The target was HOW73_15465, a bacterial protein of the UPF0311 family, and the binder was a 118-residue nanobody. The site was a patch of β-strands and neighboring loops, with both hydrophobic and charged side chains. All structures and outcomes below were computed, and none was tested in the laboratory.

Target sequence: MQTRPLMTLQLRTAPTQETGEGPHGKQVTFPITGGTFEGQRLRGEVLPGGNDWTVKRADGVLELDLRITLKTDDGALIHMTFEGIRDDDAENGPYFRTLPRFETADPKYAFLNRLLAVGSGEIRAGSPVHEIEELL

Starting nanobody: EVQLVESGGGLVQPGGSLRLSCAASDYTYSINVWGWYRQAPGKGREFVAAIDVFDSTFYADSVKGRFTISRDNSKNTVYLQMNSLRAEDTAVYYCAAMLGLGSEFDYWGQGTQVTVSS

Predicted complex (target, then binder):
Amino acid sequence: MQTRPLMTLQLRTAPTQETGEGPHGKQVTFPITGGTFEGQRLRGEVLPGGNDWTVKRADGVLELDLRITLKTDDGALIHMTFEGIRDDDAENGPYFRTLPRFETADPKYAFLNRLLAVGSGEIRAGSPVHEIEELL
Amino acid sequence: EVQLVESGGGLVQPGGSLRLSCAASDYTYSINVWGWYRQAPGKGREFVAAIDVFDSTFYADSVKGRFTISRDNSKNTVYLQMNSLRAEDTAVYYCAAMLGLGSEFDYWGQGTQVTVSS
Repeated sequence: MQTRPLMTLQLRTAPTQETGEGPHGKQVTFPITGGTFEGQRLRGEVLPGGNDWTVKRADGVLELDLRITLKTDDGALIHMTFEGIRDDDAENGPYFRTLPRFETADPKYAFLNRLLAVGSGEIRAGSPVHEIEELL
Repeated sequence: EVQLVESGGGLVQPGGSLRLSCAASDYTYSINVWGWYRQAPGKGREFVAAIDVFDSTFYADSVKGRFTISRDNSKNTVYLQMNSLRAEDTAVYYCAAMLGLGSEFDYWGQGTQVTVSS
């Protein structure tokens, strides 16, 4: 299966909201206050108001659930979500992968409505960077 | 406003150990990422280690296997256990706190001197 780069996503968050240990693990919400995305076909800023709802399961795997709005430099709005898994204890080294989805009414970016993507996360000084690739 | 105070620095022989501590004065905010940085004379500030809200740890290659970061939420404190110290570990060590992800560290301590010399 072949891929090509779509964008690099970096998120800024407010302080975490920790609800603690529940039946499904440790819940931590990351309120999104901003961020950037950059790629050859789109670039811009992340709007405030979204969240990443995370759960660290009893087996140590972190589940991610992000919902945000992107605003391109030329003013288009794009709804973006991903679900994902982060496993710092994976056998072949840390595993951090996401399944992003996009939706927009703007004709210039409507190609996003017709593709599937995968993301790879990397932690730099405690903060994640998401490299998102289009499945071809 | 969070104030960070480091302690535990000192003079140690090569192969020795030190444990650094950093306490935050204000527990109003949940600290998302604790970090340790260091700065040797005439050099830029260098990343050493970090620990996040999930207790995931991150290390510079130069210290992996020798340094261990940990935290104690009940004391609002982060630690850096430094073992097998070498002359090149000599630096002022700074702790740092990041309240939200994706920005620079918001708060920095005053630094504590670590000197590794025979």

Residues are numbered sequentially along each chain, not by an antibody scheme. Each mutant was built from and compared with the working design, the best one up to that point.

## Mutant 1: G100A

G100A lowered the predicted affinity. Gly100, in the binder's CDR3 loop, had lain lightly against target Thr13, Ala14 and Pro15, and with alanine there the complex could not be modeled reliably. The loop may have had no room for a methyl group, or needed a backbone shape that glycine adopts more easily.

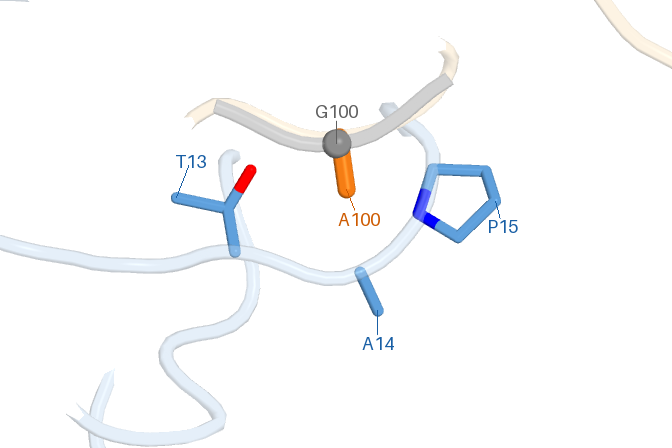
G100A beside target Thr13, Ala14 and Pro15, with the old side chain in gray, the new one in orange and target residues in blue. Only one of the repeated predictions is pictured each time, with dashes for its possible hydrogen bonds; only those that persist from model to model count as bonds in the text.

## Mutant 2: G100L/G102Y

G100L/G102Y was predicted to destabilize the complex. The backbone of binder Gly102 had hydrogen-bonded to target Ser127, but the mutant's placement was too uncertain to show whether that bond survived. Since alanine at 100 was already unfavorable, leucine could have explained the loss without any effect from the tyrosine.

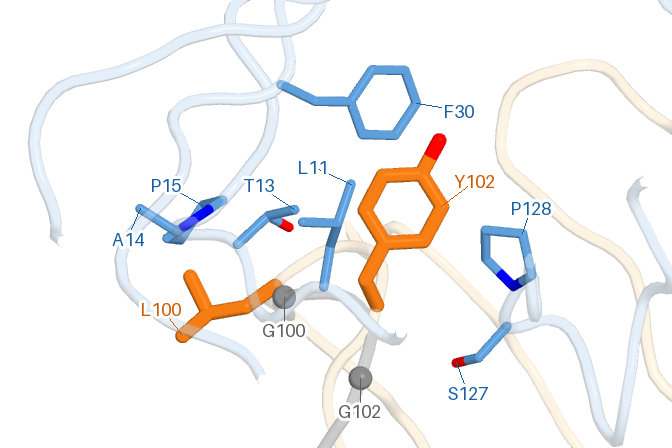
G100L/G102Y laid onto the earlier design's pose, near target Thr13, Pro15, Phe30 and Ser127.

## Mutant 3: S103P

With S103P, computed binding went up. Ser103 in CDR3 had made no consistent contact, whereas proline rested against target Arg12. Binder Asn32 also gained contact with target Thr16, while binder Leu99 packed against target Pro15 and formed a backbone-to-backbone hydrogen bond with Thr16. Proline restricts the backbone, so it may have held CDR3 in a shape suited to this surface. The mutant became the working design.

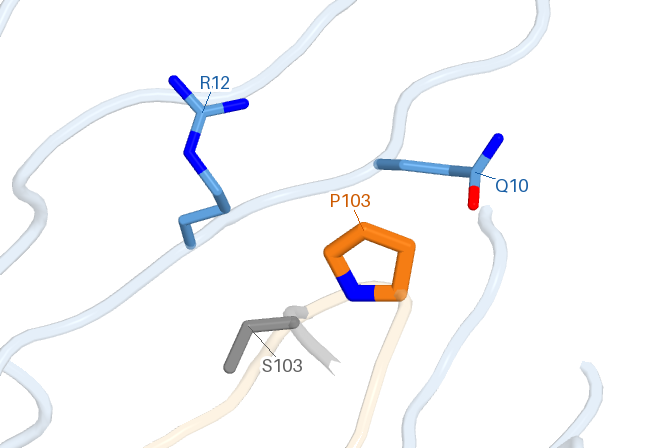
S103P with target Gln10 and Arg12.

## Mutant 4: F54N/S56R/G100S

F54N/S56R/G100S was computed to be strongly unfavorable. In CDR2, Phe54 had nestled among target Val28, Phe30, Lys56 and Leu62, and Ser56 had hydrogen-bonded to target Arg86 and Asp88. No dependable arrangement emerged for the mutant. Lost hydrophobic packing, a new positive charge near Arg86 and the loss of binder Gly100 were all plausible causes, but could not be separated.

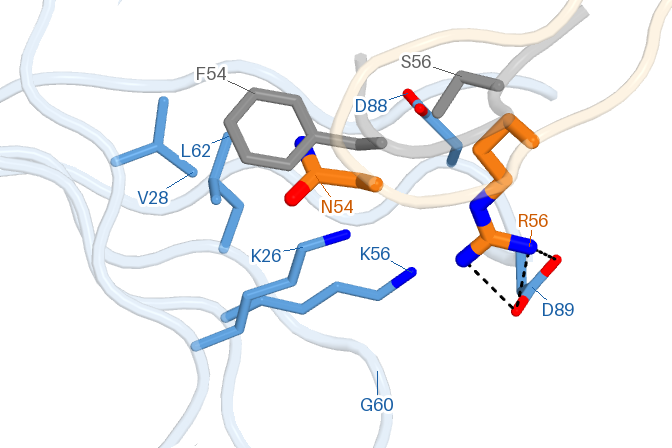
F54N and S56R with target residues including Val28, Lys56, Leu62 and Asp88.

## Mutant 5: D52G/F54Y/L99F

Predicted affinity was lower for D52G/F54Y/L99F, whose position on the target was uncertain. Glycine removed the carboxylate through which binder Asp52 had formed a salt bridge with target Arg86. Tyrosine added a hydroxyl to a ring in largely hydrophobic surroundings, and phenylalanine enlarged the residue beside target Pro15. Any of the three might have been responsible.

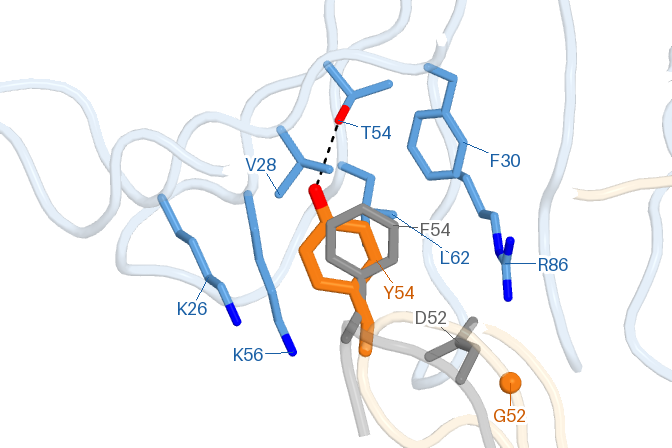
D52G and F54Y with target residues including Val28, Phe30, Leu62 and Arg86.

## Mutant 6: S56P

S56P sharply reduced computed binding and left no trustworthy model of the complex. Proline lacks the hydroxyl that had suited binder Ser56 to target Arg86 and Asp88. It also has no backbone NH and may have distorted CDR2.

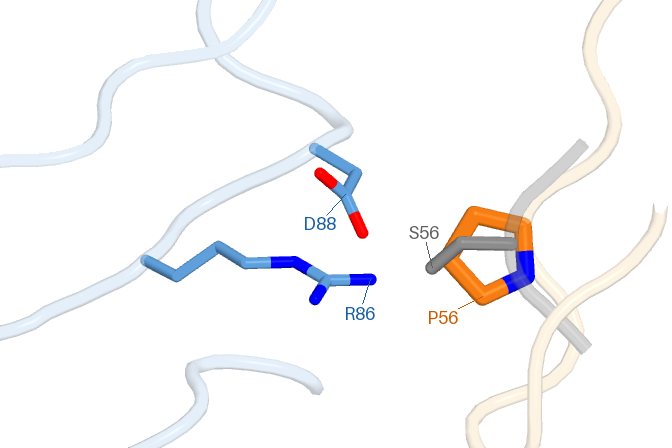
S56P beside target Arg86 and Asp88.

## Mutant 7: F58G

F58G was predicted to weaken the complex. Phe58 in CDR2 had lain against target Ile123 and Gly126, and the mutant's contacts could not be established. Removing the whole side chain may have cost packing, or made the binder's backbone too flexible.

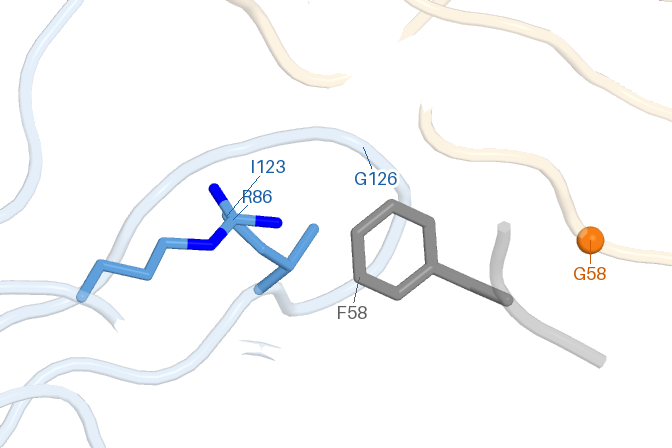
F58G near target Arg86, Ile123 and Gly126.

## Mutant 8: S56V

Computed binding went down with S56V, and the binder's orientation was again unresolved. Valine is branched and nonpolar, and its side chain cannot hydrogen-bond to target Arg86 or Asp88. Together with the proline and arginine mutants, this suggested that binder position 56 needed a small hydrogen-bonding group.

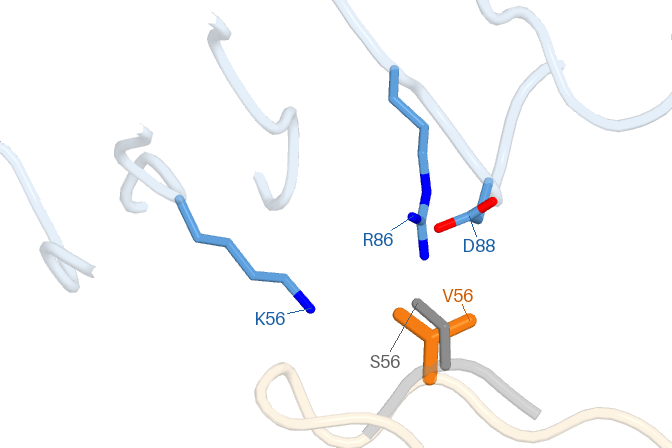
S56V with target Lys56, Arg86 and Asp88.

## Mutant 9: L99N/L101V

L99N/L101V was predicted to stabilize the complex. In CDR3, Val101 kept leucine's backbone hydrogen bonds to target Thr13 and still packed against target Phe30 and Ser127. Asn99 only grazed target Pro15 and lacked leucine's backbone bond to target Thr16, but binder Asn32 gained hydrogen bonds to that threonine.

Elsewhere, binder Tyr29 lost contact with Pro15, and binder Val53 exchanged target Glu18 and Lys26 for Phe30. These mixed shifts did not clearly explain the gain or assign it to one change. Both changes entered the working design.

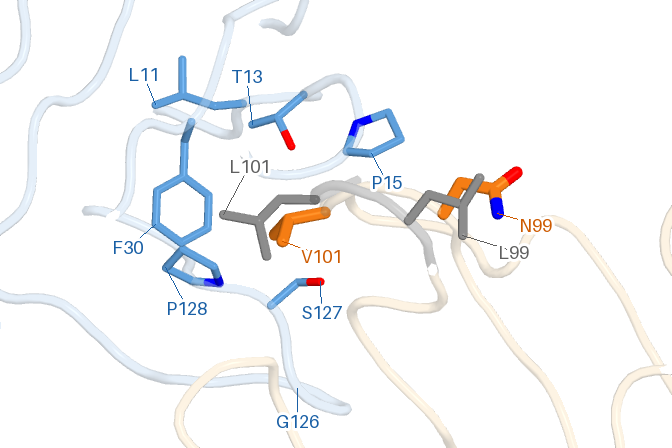
L99N/L101V with target residues including Thr13, Pro15, Phe30 and Ser127.

## Mutant 10: N32T/F54Y

Predicted affinity was far lower with N32T/F54Y, and no clear binding geometry was found. The shorter threonine may have failed to reproduce the hydrogen bonds from Asn32, in CDR1, to target Thr16. Tyrosine again brought a polar group toward target Val28, Phe30 and Leu62. Both mutants containing F54Y had fared poorly, although neither tested it alone.

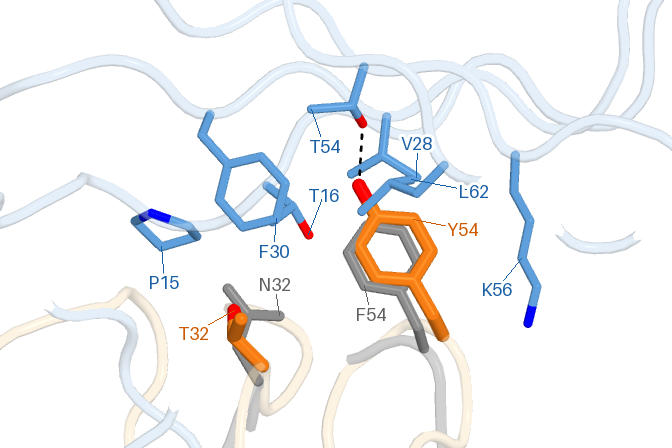
N32T/F54Y with target residues including Thr16, Val28, Phe30 and Leu62.

## Mutant 11: I31P

I31P left computed binding essentially unchanged. Neither isoleucine nor proline at this CDR1 position made lasting contact with the target, which probably explained the tolerance. The working design kept Ile31.

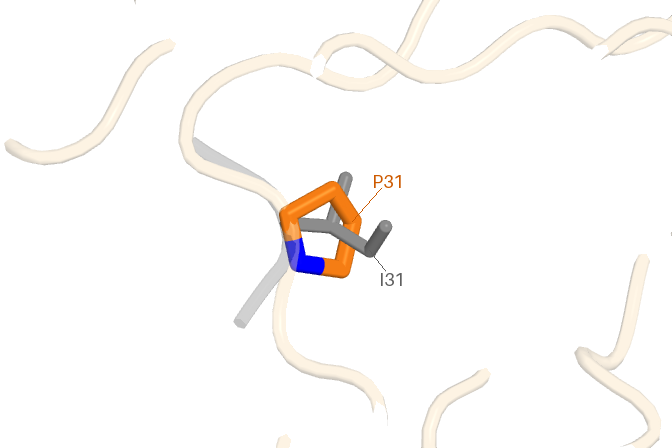
I31P, with no target residue close enough to be drawn.

## Mutant 12: V33T/N99L

V33T/N99L was computed to be unfavorable. Val33 in CDR1 had packed against target Gly126, which the more polar threonine only brushed. Restoring binder Leu99 renewed packing with target Pro15, but binder Asn32 lost its hydrogen bond to the backbone of target Thr16. Binder Val53 regained its bond to target Lys26 while leaving Phe30, and binder Val101 reached target Pro128. Either change could have tipped the balance.

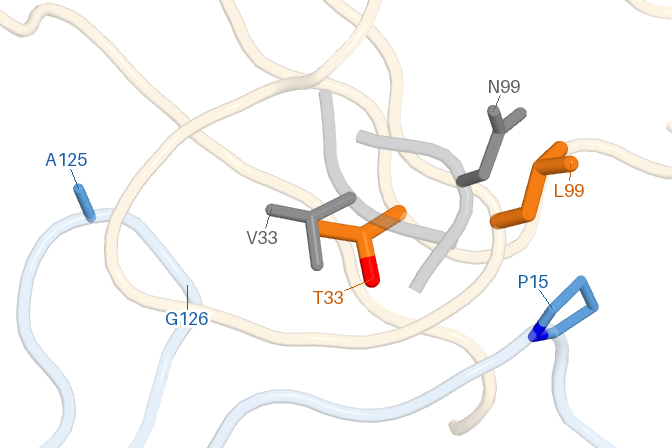
V33T/N99L with target Pro15, Ala125 and Gly126.

## Mutant 13: F58T

F58T raised the predicted affinity. Threonine made only glancing contact with target Ile123, Ala125 and Gly126, where phenylalanine had packed more closely, so the contacts did not explain the gain. Threonine favors β-strand geometry and may have supported the binder's backbone in a way glycine could not. The working design now carried Thr58.

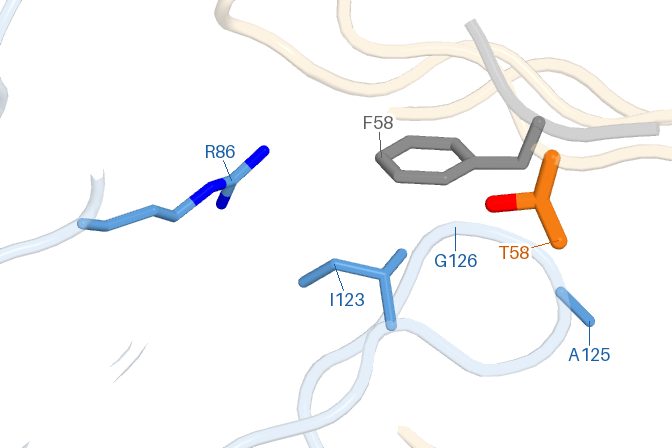
F58T near target Arg86, Ile123, Ala125 and Gly126.

## Mutant 14: G100Y

G100Y was predicted to destabilize the complex severely, and the binder could not be placed with any certainty. A large ring probably could not fit where glycine had approached target Thr13, Ala14 and Pro15. Every mutant that replaced binder Gly100 had lowered computed binding, consistent with a tight space or a special backbone shape.

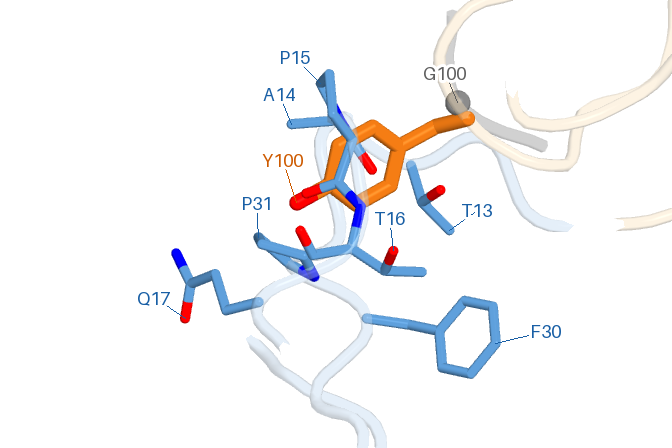
G100Y laid onto the earlier design's pose, near target residues including Thr13, Ala14, Pro15 and Phe30.

## Mutant 15: N32A/T58F/F105Y

Computed binding rose with N32A/T58F/F105Y. Phe105 in CDR3 had scarcely reached target Ala125, whereas tyrosine packed against it and hydrogen-bonded to its backbone. Binder Phe58 again rested on target Ile123, while binder Ala32 gave up the hydrogen bonds to target Thr16.

Binder Tyr29 and Val53 recovered their contacts with target Pro15, Glu18 and Lys26, although packing was lost between binder Ala50, Val53 and Val101 and target Ala125, Phe30 and Ser127, respectively. The tyrosine's new bond was a plausible source of the gain, but was not tested alone. All three changes were kept.

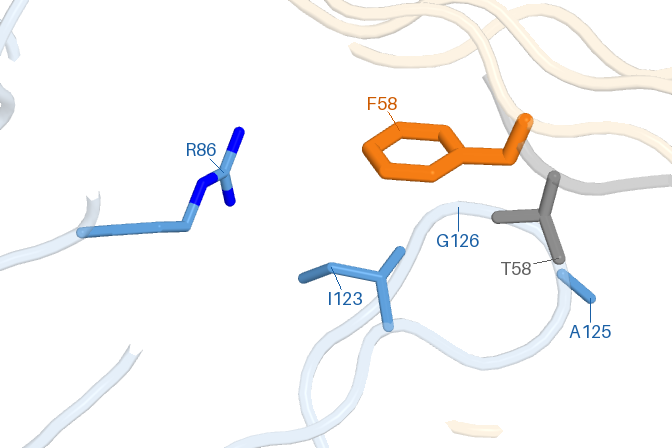
T58F near target Arg86, Ile123, Ala125 and Gly126.

## The resulting design

Mutant 15 was the best design overall. It differed from the start by N32A/L99N/L101V/S103P/F105Y, and its predicted affinity was much higher, with a confidently modeled interface.

Final sequence: EVQLVESGGGLVQPGGSLRLSCAASDYTYSIAVWGWYRQAPGKGREFVAAIDVFDSTFYADSVKGRFTISRDNSKNTVYLQMNSLRAEDTAVYYCAAMNGVGPEYDYWGQGTQVTVSS

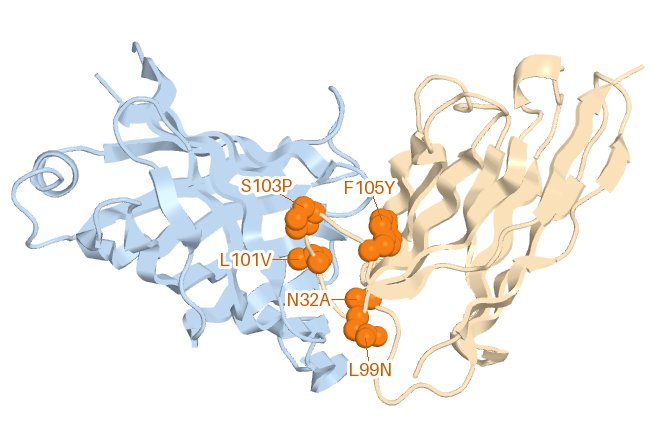
The whole final complex, with the target in pale blue, the binder in pale orange and side chains that differ from the start as orange spheres.

In CDR2, the predictions favored a small hydroxyl side chain at 56 for target Arg86 and Asp88. They also supported keeping acidic Asp52 opposite Arg86 and aromatic Phe54 among target Val28, Phe30 and Leu62, although these two were only changed in combinations. Position 58 accepted threonine or phenylalanine.

In CDR3, the predictions favored glycine at 100, an aliphatic residue at 101 with its backbone bonded to target Thr13, and proline at 103 against target Arg12. The best design also had Asn99 beside target Pro15 and Thr16, Gly102 bonded to target Ser127, and Tyr105 bonded to target Ala125. The clearest choices to avoid in the binder were any side chain at 100, proline or valine at 56, and glycine at 58.